A minibinder against phosphopantetheine adenylyltransferase

The binder covers an exposed β-strand edge and the neighboring helices of phosphopantetheine adenylyltransferase from Coxiellaceae. This surface presents free backbone groups, flanked by aliphatic, aromatic and some charged side chains. All structures here are modeled, so every effect on binding is a prediction and not a measurement.

Target sequence: MVVYPGTFDPLTQGHIDIVRRALFLFENITIACYASPIIGDRTSYLSLSERVRLIKEVFSDSPNIKVVSFKGLLVDFVKQNNTPIILRGLRSVADFDYELQLAYMNYRLSPEIETVFLSAREGYNYISGTLVREIMELGGDISSFVPVPISEWLKKRKK

Starting binder, 66 residues: SVDEEWEKLFDRIIEIARAFGTPDAREAERTARAQMARRRAAGGGNLRVAVFLDLTPDGLRVEFYN

In silico complex, binder last:
């Protein structure tokens, strides 16, 4: 019983790699999309409903994956949903220092919560939603960085 | 509970480590077993803030942080 939180704007191959490898460790994974403007939604490429729908489509063949949205503090979501382990992906050593500070903060807010990190695999460790959005703005091809449902959605949006 | 979820995770780590059989995987197994023993001796409870897992097709590495 683990939660994988994020904005997923959009879901990338990096996120998929983390989820697929986490399924070797955990029986069930809840993917939780941040919904709230309190999280600081900048300029979203995808609405919350689109993000949730596309993630569900990508993982439709995976009965052990649940996709939800939430707003407010992650620790409150964890307590309400009985998902005491937070899963995070790491791309770099610099990310780890920051993510560990967040893990300490979440533990201080709710001591029953613990964090598990999975390192990004080589070939995925540079992919981020920010990079994907930037490539799109420059007119680049993102099809190798995102799953097919998302690349097709983005092509339709550009029209 | 958190302790039950950790027991499942430790068991799974050990199973995967045995399947690989590499030096890194054997170290991961030893580390997981040691951590299990420490949590049990403390009567359960959270002795960790975070765990790093590096799971690849080639192996498994585990580190625990207080």
């Amino acid at each position: 019983m683990v939660v994988y939180p994020g904005t997923f704007d959009p879901l990338t191959q990096g996120h998929i790699d983390i989820v697929r490898r986490a399924l070797f460790l955990f029986e069930n994974i809840t993917i939780a999309c941040y919904a709230s403007p309190i999280i600081g939604d900048r300029t979203s490429y995808l609405s919350l409903s689109e993000r949730v729908r596309l993630i569900k489509e990508v993982f439709s063949d995976s009965p052990n994956i649940k996709v939800v949205s939430f707003k407010g503090l992650l620790v409150d979501f964890v307590k309400q949903n009985n998902t005491p382990i937070i899963l995070r992906g790491l791309r770099s050593v610099a990310d780890f220092d920051y993510e560990l500070q967040l893990a300490y903060m979440n533990y201080r807010l709710s001591p029953e919560i613990e964090t598990v990190f999975l390192s990004a695999r080589e070939g995925y460790n540079y992919i981020s939603g920010t990079l994907v959005r930037e490539i799109m703005e420059l007119g680049g091809d993102i099809s190798s960085f995102v799953p097919v449902p998302i690349s097709e959605w983005l092509k339709k949006r550009k029209k | 509970s958190v302790d039950e979820e950790w027991e499942k995770l430790f068991d799974r780590i050990i199973e995967i480590a045995r399947a690989f059989g590499t030096p890194d995987a054997r170290e991961a197994e030893r580390t997981a077993r040691a951590q299990m023993a420490r949590r049990r001796a403390a009567g359960g409870g959270n002795l960790r803030v975070a765990v790093f897992l590096d799971l690849t097709p080639d192996g498994l590495r585990v580190e625990f942080y207080n």

Each mutant is made from, and compared with, the best design so far, called the reference. Edits always refer to the binder.

Ala50→Val, in the binder's first strand, is predicted to strengthen binding and is carried forward. Alanine rests against target Phe117, whereas valine forms backbone hydrogen bonds with target Thr115 and Phe117, a role previously held by binder Val51. The strand pairing thus appears to slip by one residue, and valine's preference for extended conformations may explain the gain.

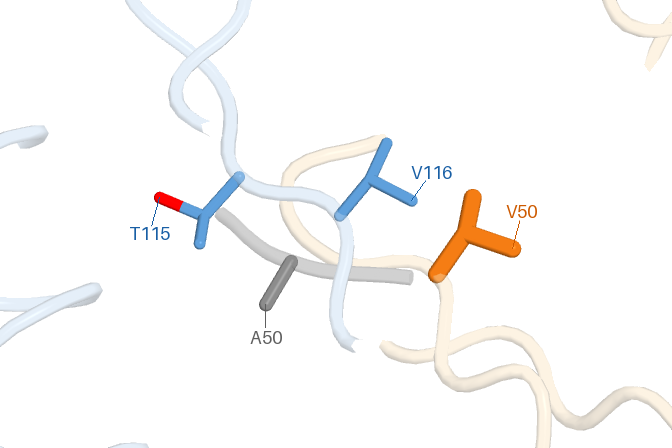
Ala50→Val near target Thr115 and Val116, with the old binder overlaid on the new pose (old side chain gray, new orange, target blue). Only one of the repeated predictions is pictured each time, with dashes for its possible hydrogen bonds; the text follows the consensus of the predictions, so the two can differ.

Trp6→Tyr/Val50→Tyr, spanning the first helix and first strand, is expected to hurt. Tyr6 keeps tryptophan's hydrogen bond to target Glu114 but loses contact with Val116. Tyr50 gives up backbone pairing to lie against target Leu100 and Ala103. Either change could be responsible.

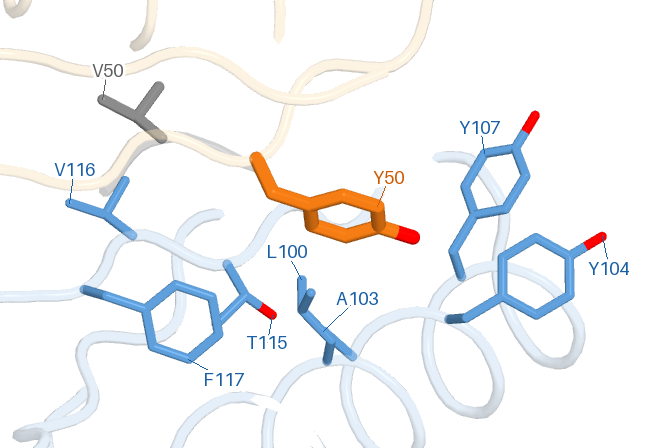
Val50→Tyr amid target Leu100, Ala103, Thr115 and Phe117.

Ser1→Val is predicted to be tolerated, with no gain, so the reference stands. Serine grazes target Pro84 and valine grazes Asn82, suggesting that the binder's N-terminus is too peripheral for added hydrophobicity to matter.

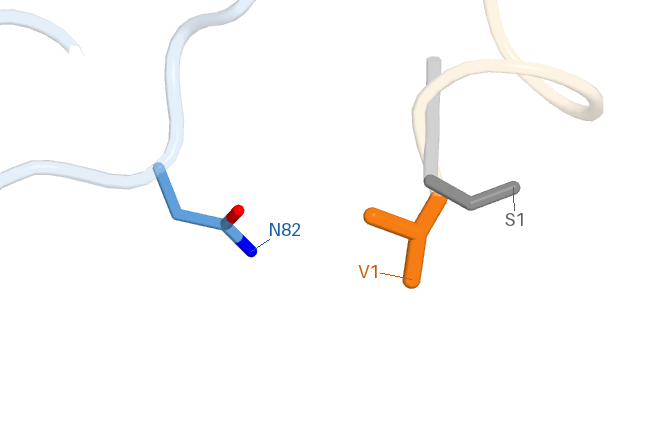
Ser1→Val beside target Asn82.

In the first helix, Arg12→Lys leaves predicted binding about the same and is not kept. Arginine donates a hydrogen bond to the backbone of target Phe24 and touches Leu25. Lysine lacks that bond but lies along both residues, which may compensate.

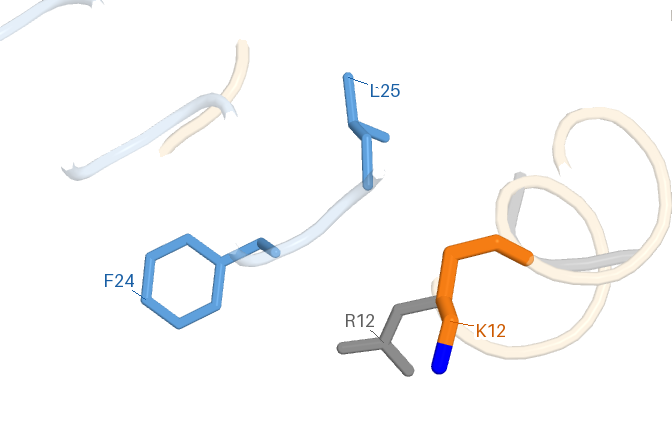
Arg12→Lys with target Phe24 and Leu25.

The mutant Arg48→His, in the loop before the first strand, is predicted to bind more tightly and becomes the reference. Arginine lies against target Tyr104 and Tyr107, hydrogen-bonds to the latter and pairs with the Thr115 backbone. Histidine only brushes target Glu114 and Thr115, so the contacts do not explain the improvement.

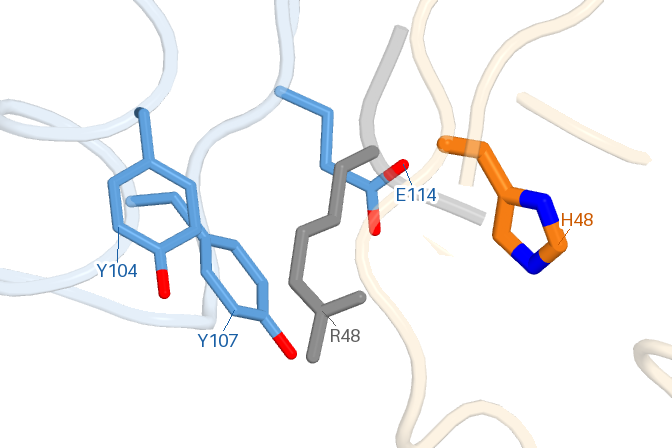
Arg48→His with target Tyr104, Tyr107 and Glu114.

Phe52→Leu, in the first strand, is predicted to weaken binding. Phenylalanine sits among target Leu25, Val116 and Leu118 while its backbone pairs with Phe117 and Ser119. Leucine makes only marginal contacts, and binder Val50 loses its backbone bond to target Phe117. The smaller side chain probably anchors the strand less well.

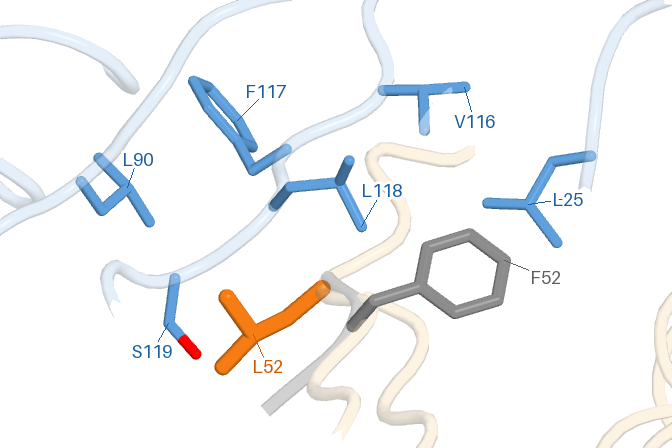
Phe52→Leu among target Leu25, Leu90 and Val116 through Ser119.

Together, Leu47→Arg/Leu55→Asn are expected to hurt. In the loop, Arg47 reaches target Tyr104 and Tyr107, where leucine hardly met the target at all. In the strand, Asn55 still hydrogen-bonds to target Arg21 but lacks leucine's contacts with Leu25 and Leu118. Lost hydrophobic burial is a plausible cause, although the edits are not separated.

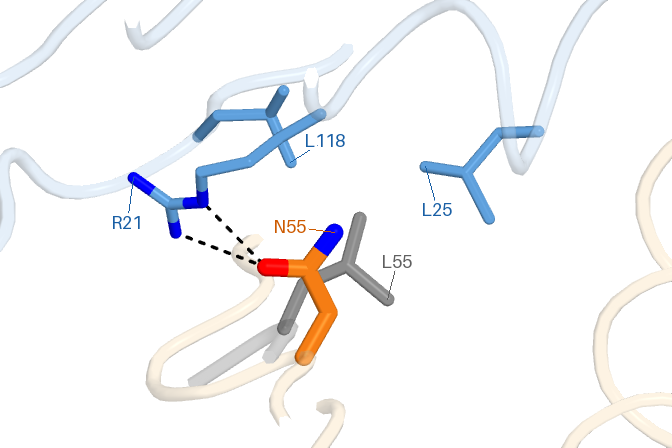
Leu55→Asn near target Arg21, Leu25 and Leu118.

With Tyr65→Met, in the second strand, the design is predicted to bind more weakly. Both side chains touch target Phe96, so the contacts give no clear reason, though a rigid ring may suit this aromatic neighbor better than a flexible thioether.

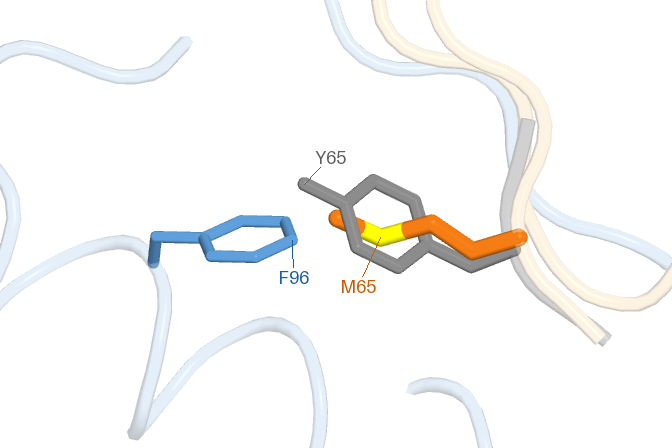
Tyr65→Met beside target Phe96.

Leu9→Glu, in the first helix, is predicted to be severely damaging. Leucine nestles against target Leu25 and Phe26, whereas the mutant cannot be placed reliably on the target. The likely obstacle is the cost of stripping water from a carboxylate at a nonpolar patch.

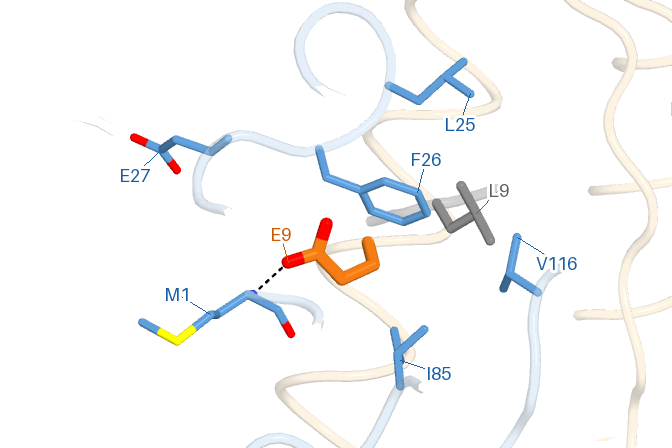
Leu9→Glu with target Leu25, Phe26, Ile85 and Val116.

Leu53→Ile, in the first strand, is expected to help and is retained. Leucine merely skims target Ser119, while isoleucine settles among Leu25, Val116 and Leu118 and pairs with the backbone of Phe117 and Ser119. Binder Phe52 held this site before, so the strand seems to return to its starting register, perhaps steadied by the β-branched side chain. Target Glu114 also changes partners, bonding to binder His48 and Val49 instead of Trp6 and Arg39.

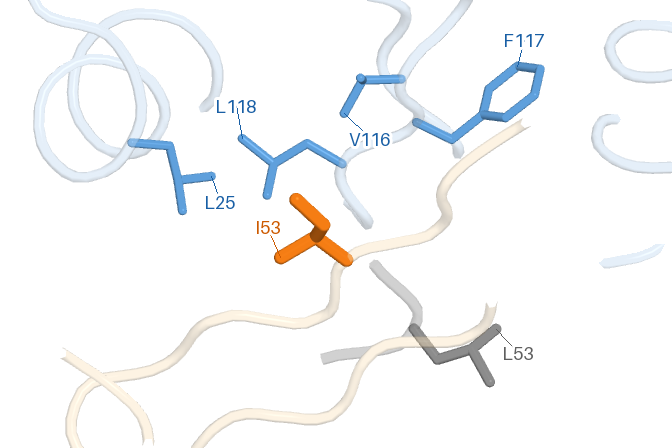
Leu53→Ile near target Leu25, Val116, Phe117 and Leu118, with the old binder overlaid on the new pose.

Further along the strand, Asp54→Ala/Leu55→Val is predicted to weaken binding greatly. In the reference, Asp54 hydrogen-bonds to target Ser119, and Leu55 touches target Leu25 while its backbone bonds to Arg21. The mutant yields no trustworthy arrangement of the complex, leaving open whether the missing carboxylate or the shorter hydrophobic side chain matters more.

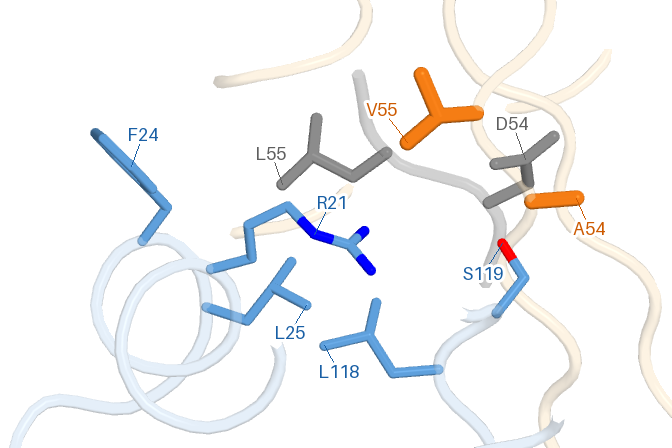
Asp54→Ala/Leu55→Val overlaid on the earlier pose, near target Arg21, Leu25 and Ser119.

Asp54→Asn alone is expected to hurt badly. Asparagine stays against target Ser119 but loses the hydrogen bond, and binder His48 parts from target Tyr104. Because the two side chains are so similar in shape, the negative charge may be what matters.

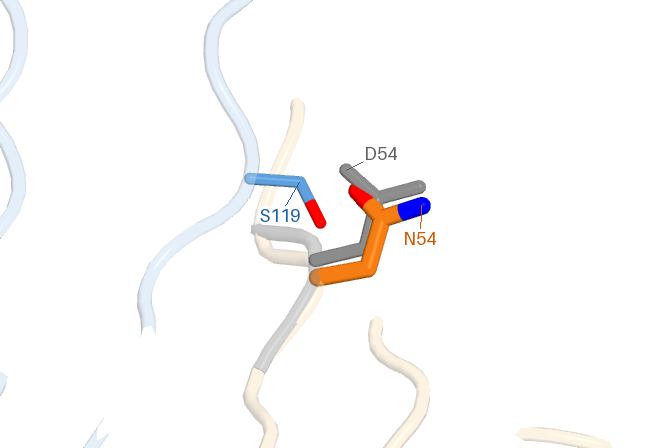
Asp54→Asn beside target Ser119.

At the C-terminus, the mutant Tyr65→Phe/Asn66→Thr is predicted to bind more weakly. Position 65 still meets target Phe96, and position 66 remains at the fringe of target Tyr104. Elsewhere, binder His48 loses its contact with target Tyr104 and its bond to Glu114, which returns to binder Trp6 and Arg39. These exchanges offer no clear explanation.

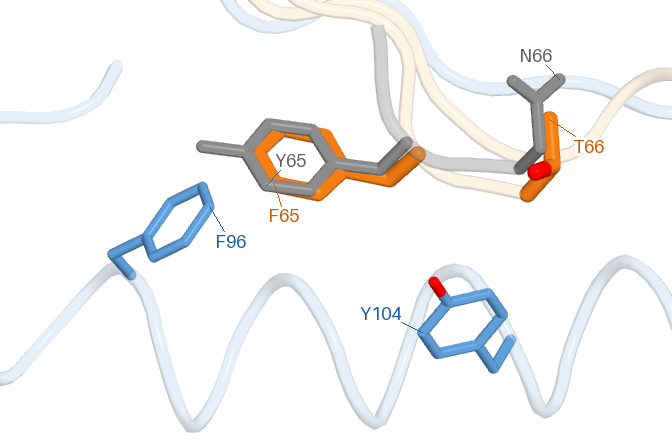
Tyr65→Phe/Asn66→Thr with target Phe96 and Tyr104.

Val49→Trp, just before the first strand, is predicted to be damaging. Valine's backbone hydrogen bond to target Glu114 disappears, and tryptophan makes only glancing contact with Glu114 and Thr115. Binder His48 also leaves target Tyr104, suggesting that the bulky indole disturbs the loop without finding a site of its own.

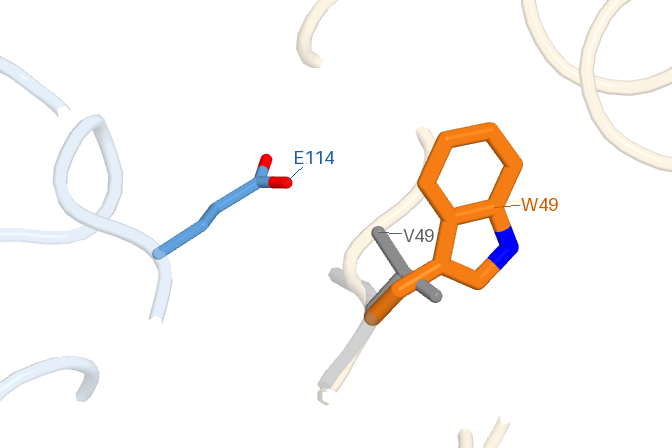
Val49→Trp beside target Glu114.

Val49→Thr/Val51→Ala is predicted to be advantageous, and both edits enter the reference. Thr49 keeps the backbone bond to target Glu114, and Ala51 keeps both the pairing with target Thr115 and Phe117 and the contact with Val116. Binder Val2, Trp6 and Arg39 now engage target Glu114, while binder His48 and Asp54 lose their hydrogen bonds to the target. Less bulk may let the binder's helices settle closer, but neither edit can be credited alone.

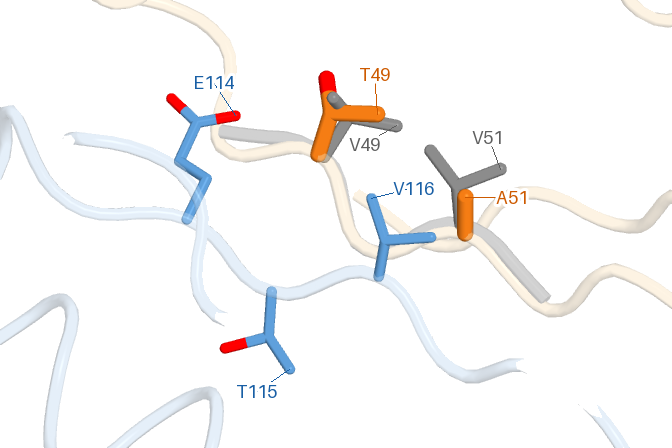
Val49→Thr/Val51→Ala along target Glu114, Thr115 and Val116.

Arg12→Leu/Val50→Phe is predicted to weaken binding sharply. Leu12 retains contact with target Leu25 but cannot supply arginine's hydrogen bond to Phe24. Where Val50 touches target Leu100 and Phe117, the new ring spreads over Leu100, Ala103, Tyr104 and Thr115. Binder Val2, Glu5 and Gly45 also lose contacts, so the ring may wedge the partners apart, though the helix edit could contribute.

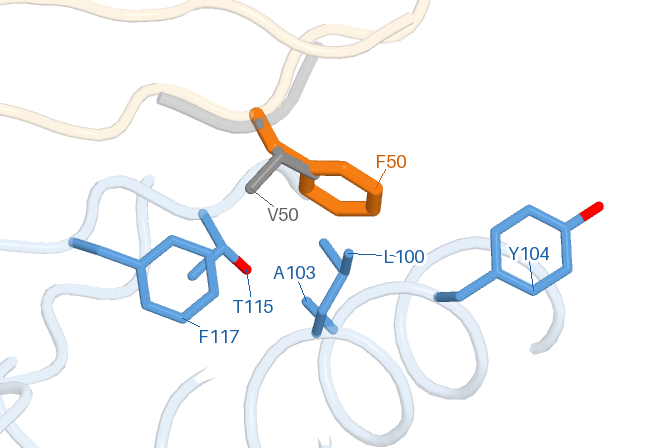
Val50→Phe among target Leu100, Ala103, Tyr104, Thr115 and Phe117.

The strand mutant Ala51→Tyr is predicted to bind far more weakly. Backbone pairing and contact with target Val116 survive, but binder Val2 separates from target Glu112 and Glu114, and binder Glu5 from target Ile85. The large ring probably displaces the first helix.

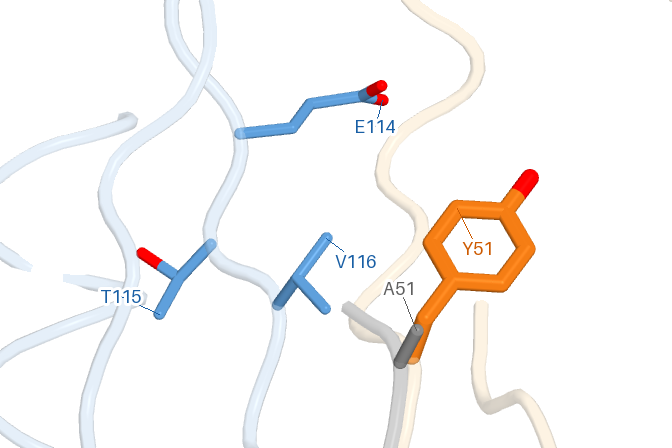
Ala51→Tyr near target Glu114, Thr115 and Val116.

Leu47→Val is expected to make little difference and is not adopted. Leucine scarcely reaches target Glu114, and valine only skirts Tyr107 and Glu114, consistent with a loop position at the rim of the interface.

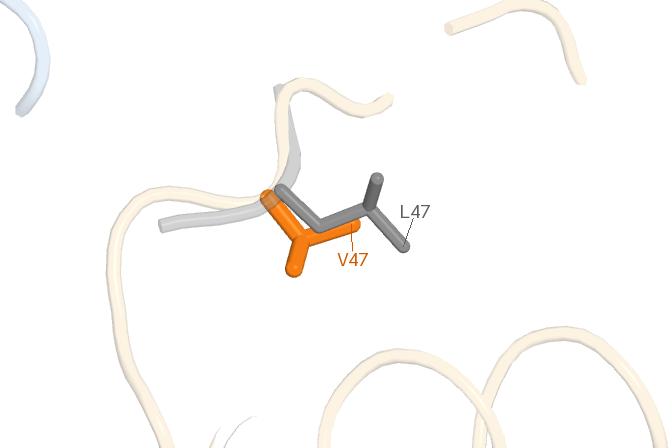
Leu47→Val, with no target residue near enough to be drawn.

The best design overall carries Arg48→His/Val49→Thr/Ala50→Val/Val51→Ala/Leu53→Ile. It is predicted to bind far more tightly than the starting binder, and its interface is modeled with confidence.

Final binder: SVDEEWEKLFDRIIEIARAFGTPDAREAERTARAQMARRRAAGGGNLHTVAFIDLTPDGLRVEFYN

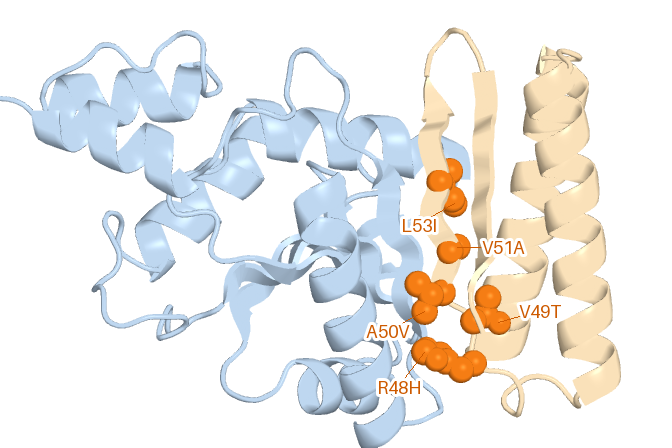
The final complex, with the target pale blue, the binder pale orange and the side chains that differ from the start as orange spheres.

The predictions favor a binder that extends the target's sheet, with binder positions 51 and 53 pairing with the backbone of target Thr115, Phe117 and Ser119. Along that strand they prefer valine at 50, a small residue at 51, phenylalanine at 52, and isoleucine at 53 to fill the patch formed by target Leu25, Val116 and Leu118. Aspartate is preferred at 54, although its hydrogen bond is absent from the final model and cannot be the whole reason. Histidine suits loop position 48, and threonine at 49 is favored in combination with alanine at 51.

Around the strand, the favored binder covers target Leu25 with leucines at 9 and 55, engages target Glu114 through Trp6 and Arg39, and sets tyrosine at 65 against target Phe96. Binder positions 1, 12 and 47 each accept a modest substitution. The predictions argue against a carboxylate at 9, large aromatic rings at 49 and 51, nonaromatic replacements at 52 and 65, and loss of the charge at 54. Aromatic residues at 50 and replacements of leucine at 55 also look unfavorable, though these appear only alongside other edits.